User: The target is a nucleotidyltransferase domain-containing protein from a Deltaproteobacteria bacterium, possibly just one domain of it, and the binder is a nanobody.

Target sequence: MRHIISLSSVKAIYLNREELLEELKKACEDALKKFPTIREILLFGSLARGEETGLSDIDLFIVAENLPDNPFERIKPYFDFFADRLKIGIDIIVVNPSEKENFKELLKNSLPLIVRSKEV

Starting nanobody: QVQLQESGGGLVQPGGSLRLSCIASGRTSSIRAMGWFRQVPGKERTFVSGIMLSANFTYYVNSVKGRFTISRDRAKNTVYLQMNSLKPEDTAVYYCAADDNGDPDTYWGQGTQVTVSS

A model of the two together, with the target as the first chain:
Amino acid sequence: MRHIISLSSVKAIYLNREELLEELKKACEDALKKFPTIREILLFGSLARGEETGLSDIDLFIVAENLPDNPFERIKPYFDFFADRLKIGIDIIVVNPSEKENFKELLKNSLPLIVRSKEV
Amino acid sequence: QVQLQESGGGLVQPGGSLRLSCIASGRTSSIRAMGWFRQVPGKERTFVSGIMLSANFTYYVNSVKGRFTISRDRAKNTVYLQMNSLKPEDTAVYYCAADDNGDPDTYWGQGTQVTVSS
């Protein structure tokens, strides 16, 4: 019988918000290496506002280029990447740069995690 | 672990309207996207419309923009596809789809037939 509590202890590895954000930032830096088309990654939702509860999901907003039109296909590679690394519930929105403007209210209190520099 | 049940298909004349419903049950709190695909016999299932549940943001394939509207009722865990100005080329089996946190596979309903014919 596999020990389910060891998966729960992975979810409990983050003792506080600061530790979780440090691990999230490391994962975002690795994401830029794997997905060269990422332009931005932002945190939104309760964790971004400092209103998190014990098992709150991490809410990520990813702006990337060259995305498929089908949202069911565009989310999967990024979801698999972050879920594998963070071992905590995540929710991911993935949009191209022109679509980002439709999310101004959602992103009003967001926390930028990564912004890829423009080429000079 | 997520079950999807479609309804609202049928036979309609060109220019008519139908409203499809999809009720999600089971562990629905982790669903991040729901939407509709359609399939014509002998062809692959193709995307029609979807909604990102956390942002209430909607997507449409170009051929249905302005005619179809996706919406949700959070209280009922239900997604609707309002299909207006229907054309014969909209004839297909329409499948509800859901994408779930922690599960790499898409959940599918059994499909509902939409037929647009004189």

What is the site like?

Advisor: It combines hydrophobic helical residues of the target, including Pro71, Phe72, Ile75, Phe103 and Leu106, with acidic Asp57 in a loop and Asp59 and Asp91 in strands. Numbering is sequential along each chain, with no antibody scheme. All structures and binding outcomes here come from computation, and none is measured.

User: Taking the starting nanobody as the template, what do Y59N in CDR2 and N101D in CDR3 do together?

Advisor: Predicted binding is weaker. Neither template nor candidate has a reliable placement on the target, so contacts cannot explain the drop.

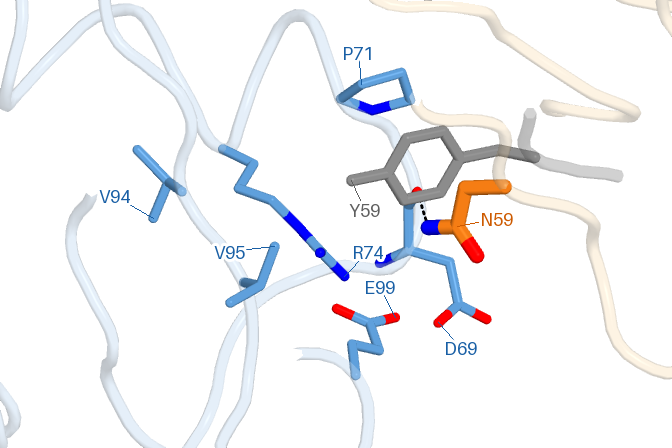
Y59N near target Pro71, Arg74 and Glu99, with the old side chain gray, the new one orange and target residues blue. Throughout, dashed lines are the polar contacts of just the one model drawn; some don't hold up in repeat predictions, and the text doesn't count them.

User: What about G35T in CDR1 with A97G in CDR3?

Advisor: The pair weakens predicted binding. It adds bulk at one position and removes it at another, but the docking remains uncertain and neither replacement can be singled out.

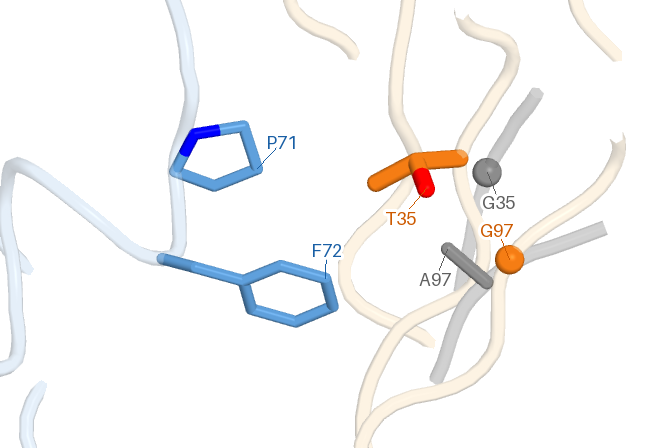
G35T and A97G with target Pro71 and Phe72.

User: And R32N in CDR1 with Y59G?

Advisor: Binding is predicted to be weaker. The binder gives up a positive charge and an aromatic ring, though there is no dependable structure to show which matters.

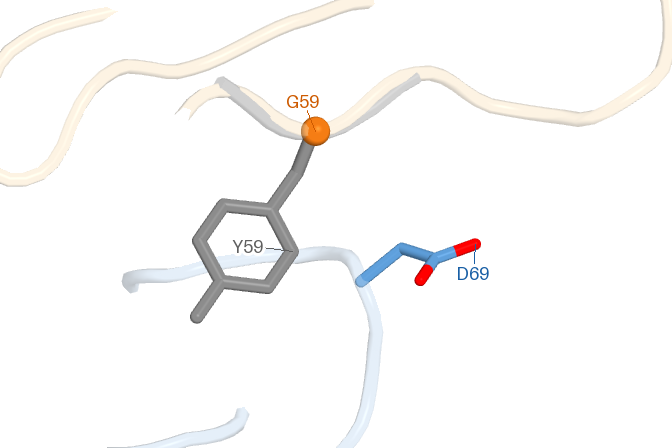
Y59G with target Asp69, the old binder laid onto the new pose.

User: How does G35E fare alone?

Advisor: It gives weaker predicted binding. Glutamate puts bulk and charge where the binder had no side chain, but the placement is too doubtful to name a cause.

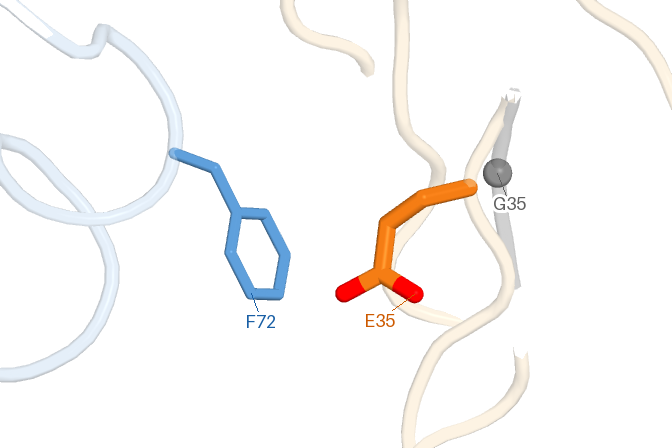
G35E with target Phe72, the old binder laid onto the new pose.

User: And G35F?

Advisor: Predicted binding is weaker here too, with the position on the target still unresolved. Since both an acid and an aromatic ring do worse, binder position 35 may simply have little room. The starting sequence remains the template.

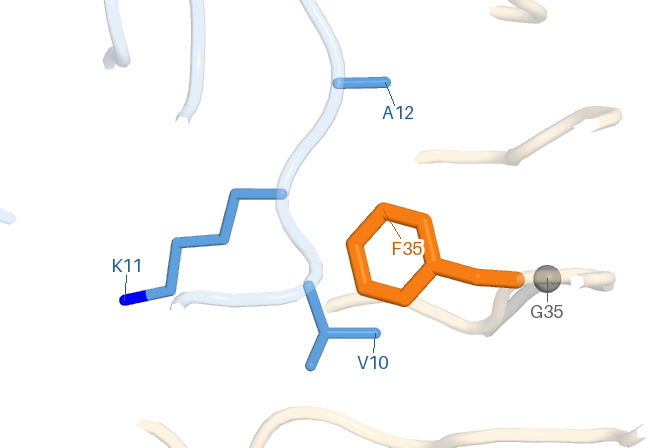
G35F with target Val10, Lys11 and Ala12, the old binder laid onto the new pose.

User: What does S54I in CDR2 do?

Advisor: Predicted binding is stronger. With serine the nanobody had no settled position; now it has one, with its Ile54 against target Leu106. Replacing a small polar group with a branched hydrocarbon plausibly anchors the loop on this hydrophobic spot. This candidate becomes the template.

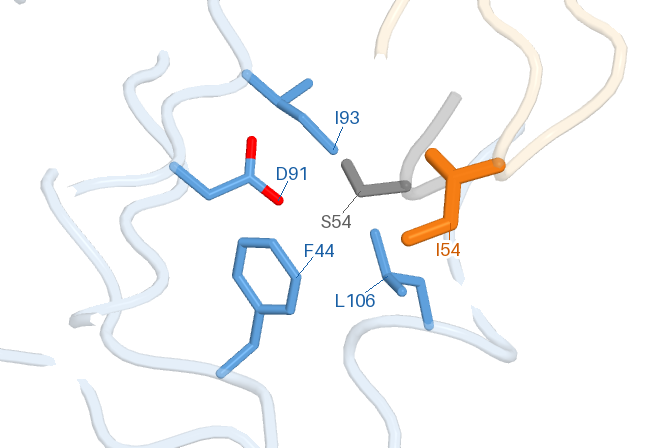
S54I with target Phe44, Ile93 and Leu106.

User: What happens with N101S?

Advisor: Predicted binding is about the same. Serine rests against target Asp91 as asparagine did. Elsewhere, binder Arg32 loses its salt bridge to Asp91, with no evident net cost. The template keeps Asn101.

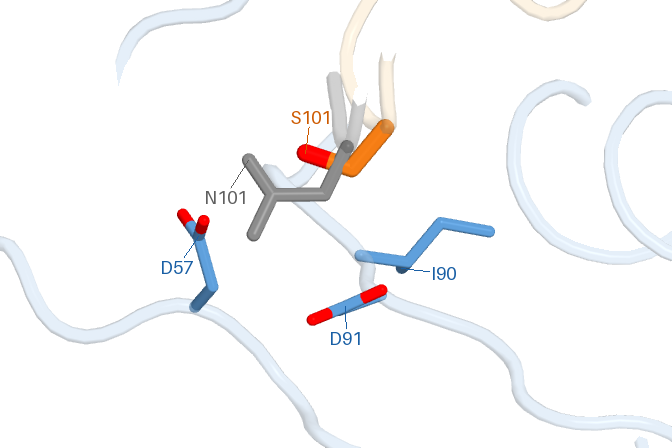
N101S with target Asp57, Ile90 and Asp91.

User: And A55P in CDR2?

Advisor: This candidate has weaker predicted binding. Binder Ala55 lies against target Phe103, whereas the proline version no longer docks convincingly. Proline restricts the backbone and removes its amide hydrogen, which may distort the loop carrying Ile54. Alanine stays.

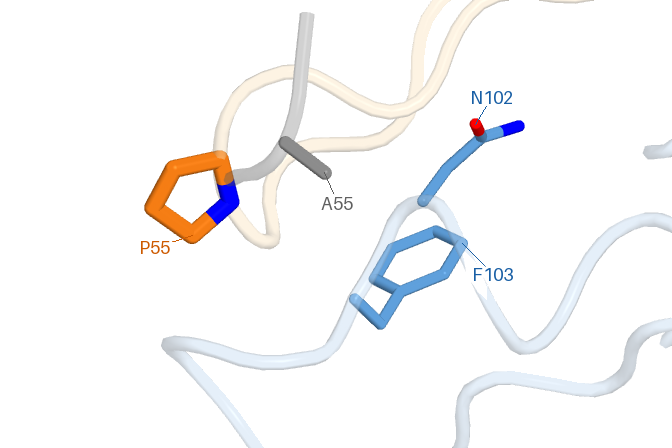
A55P with target Asn102 and Phe103.

User: How about D99R in CDR3?

Advisor: It strengthens predicted binding. The binder's aspartate touched target Phe72, and arginine reaches Ile75 as well. Its long hydrocarbon stem probably covers these hydrophobic residues better, and the charge reversal may suit the acidic site. The template now includes Arg99.

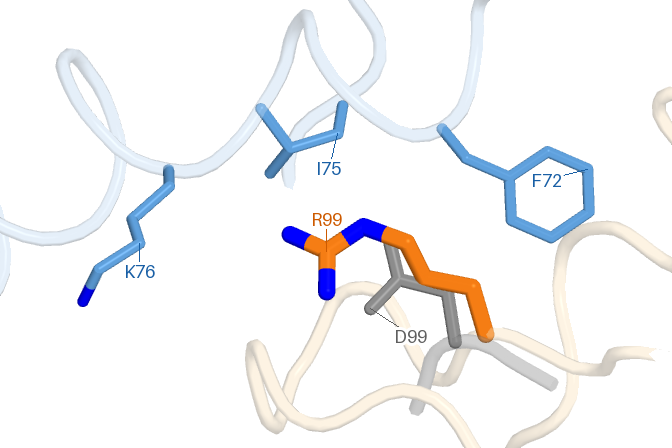
D99R with target Phe72, Ile75 and Lys76.

User: What do G35P and the CDR3 replacement D100S do together?

Advisor: Predicted binding is far weaker. In the template, binder Gly35 just grazes target Phe72 and binder Asp100 makes no persistent contact; the candidate loses its defined placement altogether. Proline could disturb the backbone, and the other replacements of Gly35 also fared badly, but D100S may share the blame. Neither is kept.

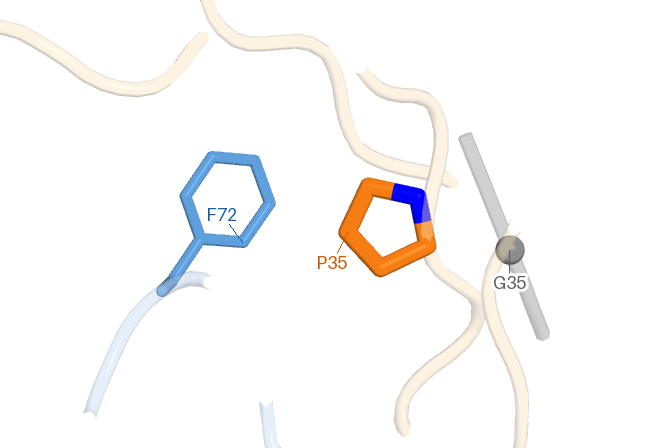
G35P with target Phe72.

User: What about A33L in CDR1?

Advisor: The prediction is for stronger binding. Alanine contacted target Phe72, while leucine spans both Pro71 and Phe72. The longer nonpolar side chain likely fills space beside these rings. Leu33 joins the template.

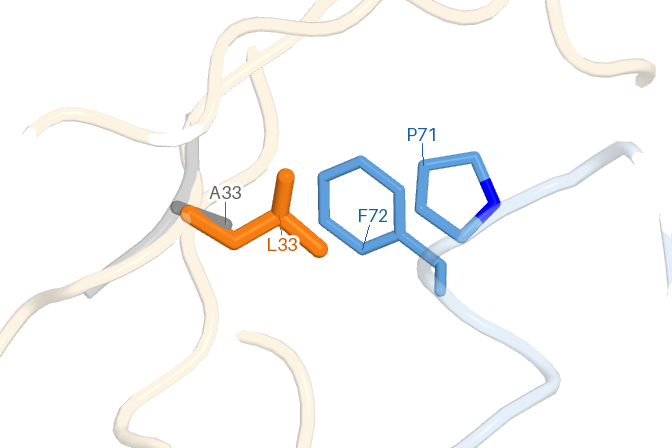
A33L with target Pro71 and Phe72.

User: And G102N in CDR3?

Advisor: Predicted binding is essentially unchanged. The binder's glycine only brushed target Phe79, Ile90 and Asp91; asparagine hydrogen-bonds to target Asp57 and the backbone of Ile90. Those bonds may merely repay the cost of shedding water from polar groups. The template retains glycine.

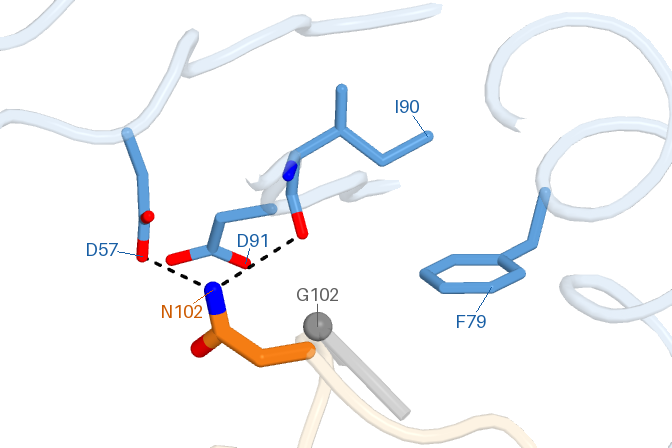
G102N with target Asp57, Phe79, Ile90 and Asp91.

User: What happens when F57Y in CDR2 is combined with N101R?

Advisor: Together they make predicted binding stronger. Binder Tyr57 keeps phenylalanine's contacts with target Glu99 and Asn102 and adds Phe103. Binder Arg101 still touches target Asp91, as asparagine did, but also lies along Asp57 and forms salt bridges with Asp57 and Asp59. A long, positive side chain suits this acidic cluster, although neither replacement is tried alone, so the credit cannot be divided. Both enter the template.

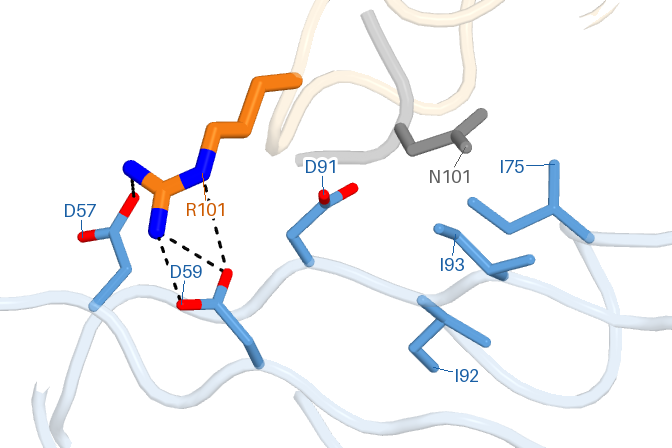
N101R with target Asp57, Asp59 and Asp91.

User: How does L33F fare?

Advisor: Weaker binding is predicted. Phenylalanine meets the same target residues as leucine, Pro71 and Phe72, so the contacts do not explain the loss. Its larger, rigid ring may fit less comfortably. Leu33 stays.

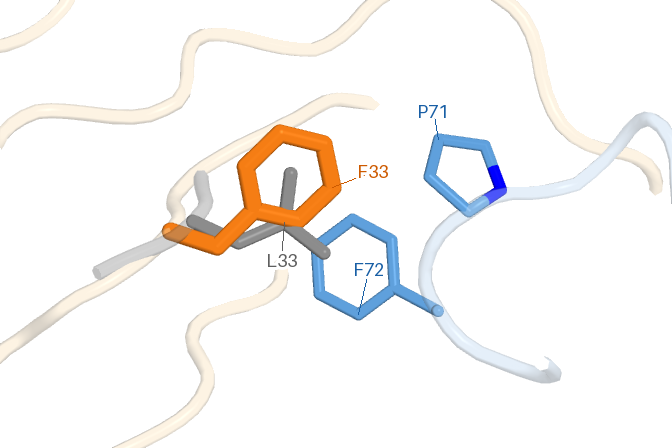
L33F with target Pro71 and Phe72.

User: And R99K?

Advisor: Predicted binding holds roughly level. In the current template, binder Arg99 lies against target Phe72 and Ile75, forms a salt bridge with Asp91 and hydrogen-bonds to the backbone of Ile92. Lysine keeps only the Phe72 contact. Length and positive charge, which both have and aspartate lacks, may therefore matter more than those particular bonds. The template keeps arginine.

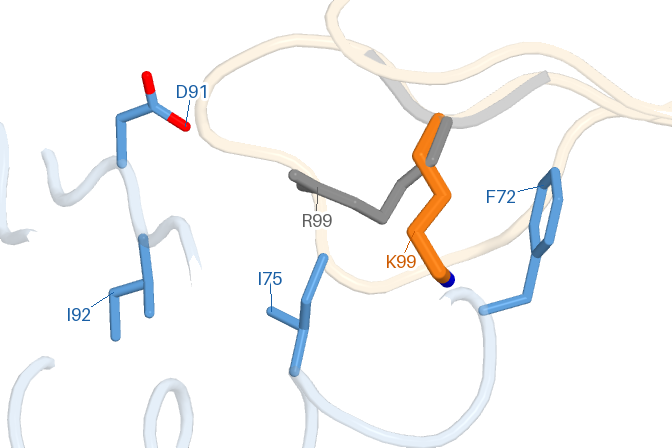
R99K with target Phe72, Ile75, Asp91 and Ile92.

User: What does L33I do?

Advisor: It leaves predicted binding about the same. Isoleucine covers target Pro71 and Phe72 as leucine does. With alanine and phenylalanine both less favorable, binder position 33 appears to prefer a medium-sized aliphatic group, whatever its branching. Leucine is retained.

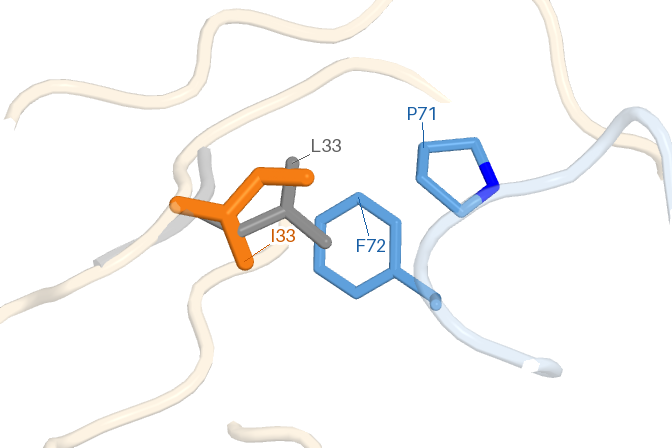
L33I with target Pro71 and Phe72.

User: Which design comes out best overall?

Advisor: It is the template carrying A33L, S54I, F57Y, D99R and N101R. Its predicted binding is far stronger than that of the starting nanobody, and its interface is modelled with confidence.

Final sequence: QVQLQESGGGLVQPGGSLRLSCIASGRTSSIRLMGWFRQVPGKERTFVSGIMLIANYTYYVNSVKGRFTISRDRAKNTVYLQMNSLKPEDTAVYYCAARDRGDPDTYWGQGTQVTVSS

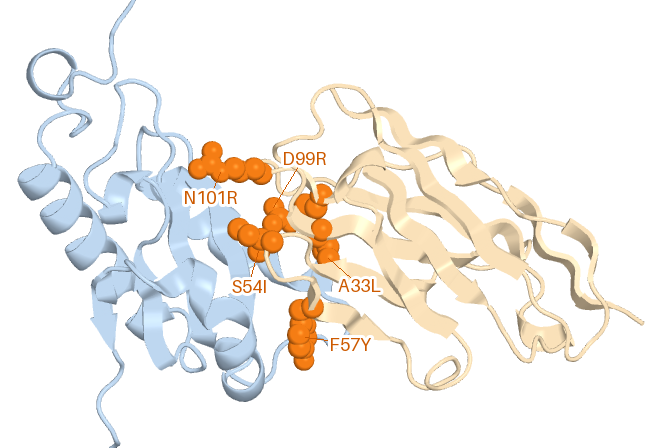
The whole final complex, with the target pale blue, the binder pale orange and side chains that differ from the start as orange spheres.

User: So what does this target want from a binder?

Advisor: The predictions favor hydrophobic cover for its helices and positive charge for its aspartates.

Target Phe72 is the hub, contacted by binder Leu33, Ala97, Arg99 and Thr106 and by framework Phe37 and Phe47. Position 33 does best with leucine or isoleucine, which also reach target Pro71. In CDR2, the models favor hydrophobic Ile54 against target Leu106 and Ala55 against Phe103. Binder Tyr57 lies on target Glu99, Asn102 and Phe103, binder Tyr59 on Pro71 and Glu99, and binder Pro104 on Phe79.

On the acidic side, binder Arg32, Arg99 and Arg101 form salt bridges to the cluster of target Asp57, Asp59 and Asp91. Lysine serves about equally at position 99, while the support for Arg101 comes only from its pairing with Tyr57.

The predictions argue against enlarging binder Gly35, placing proline at 55, phenylalanine at 33 or aspartate at 99. Candidates that remove binder Tyr59 also do worse, though always alongside another replacement. Extra hydrogen bonds, as at binder position 102, do not necessarily strengthen predicted binding.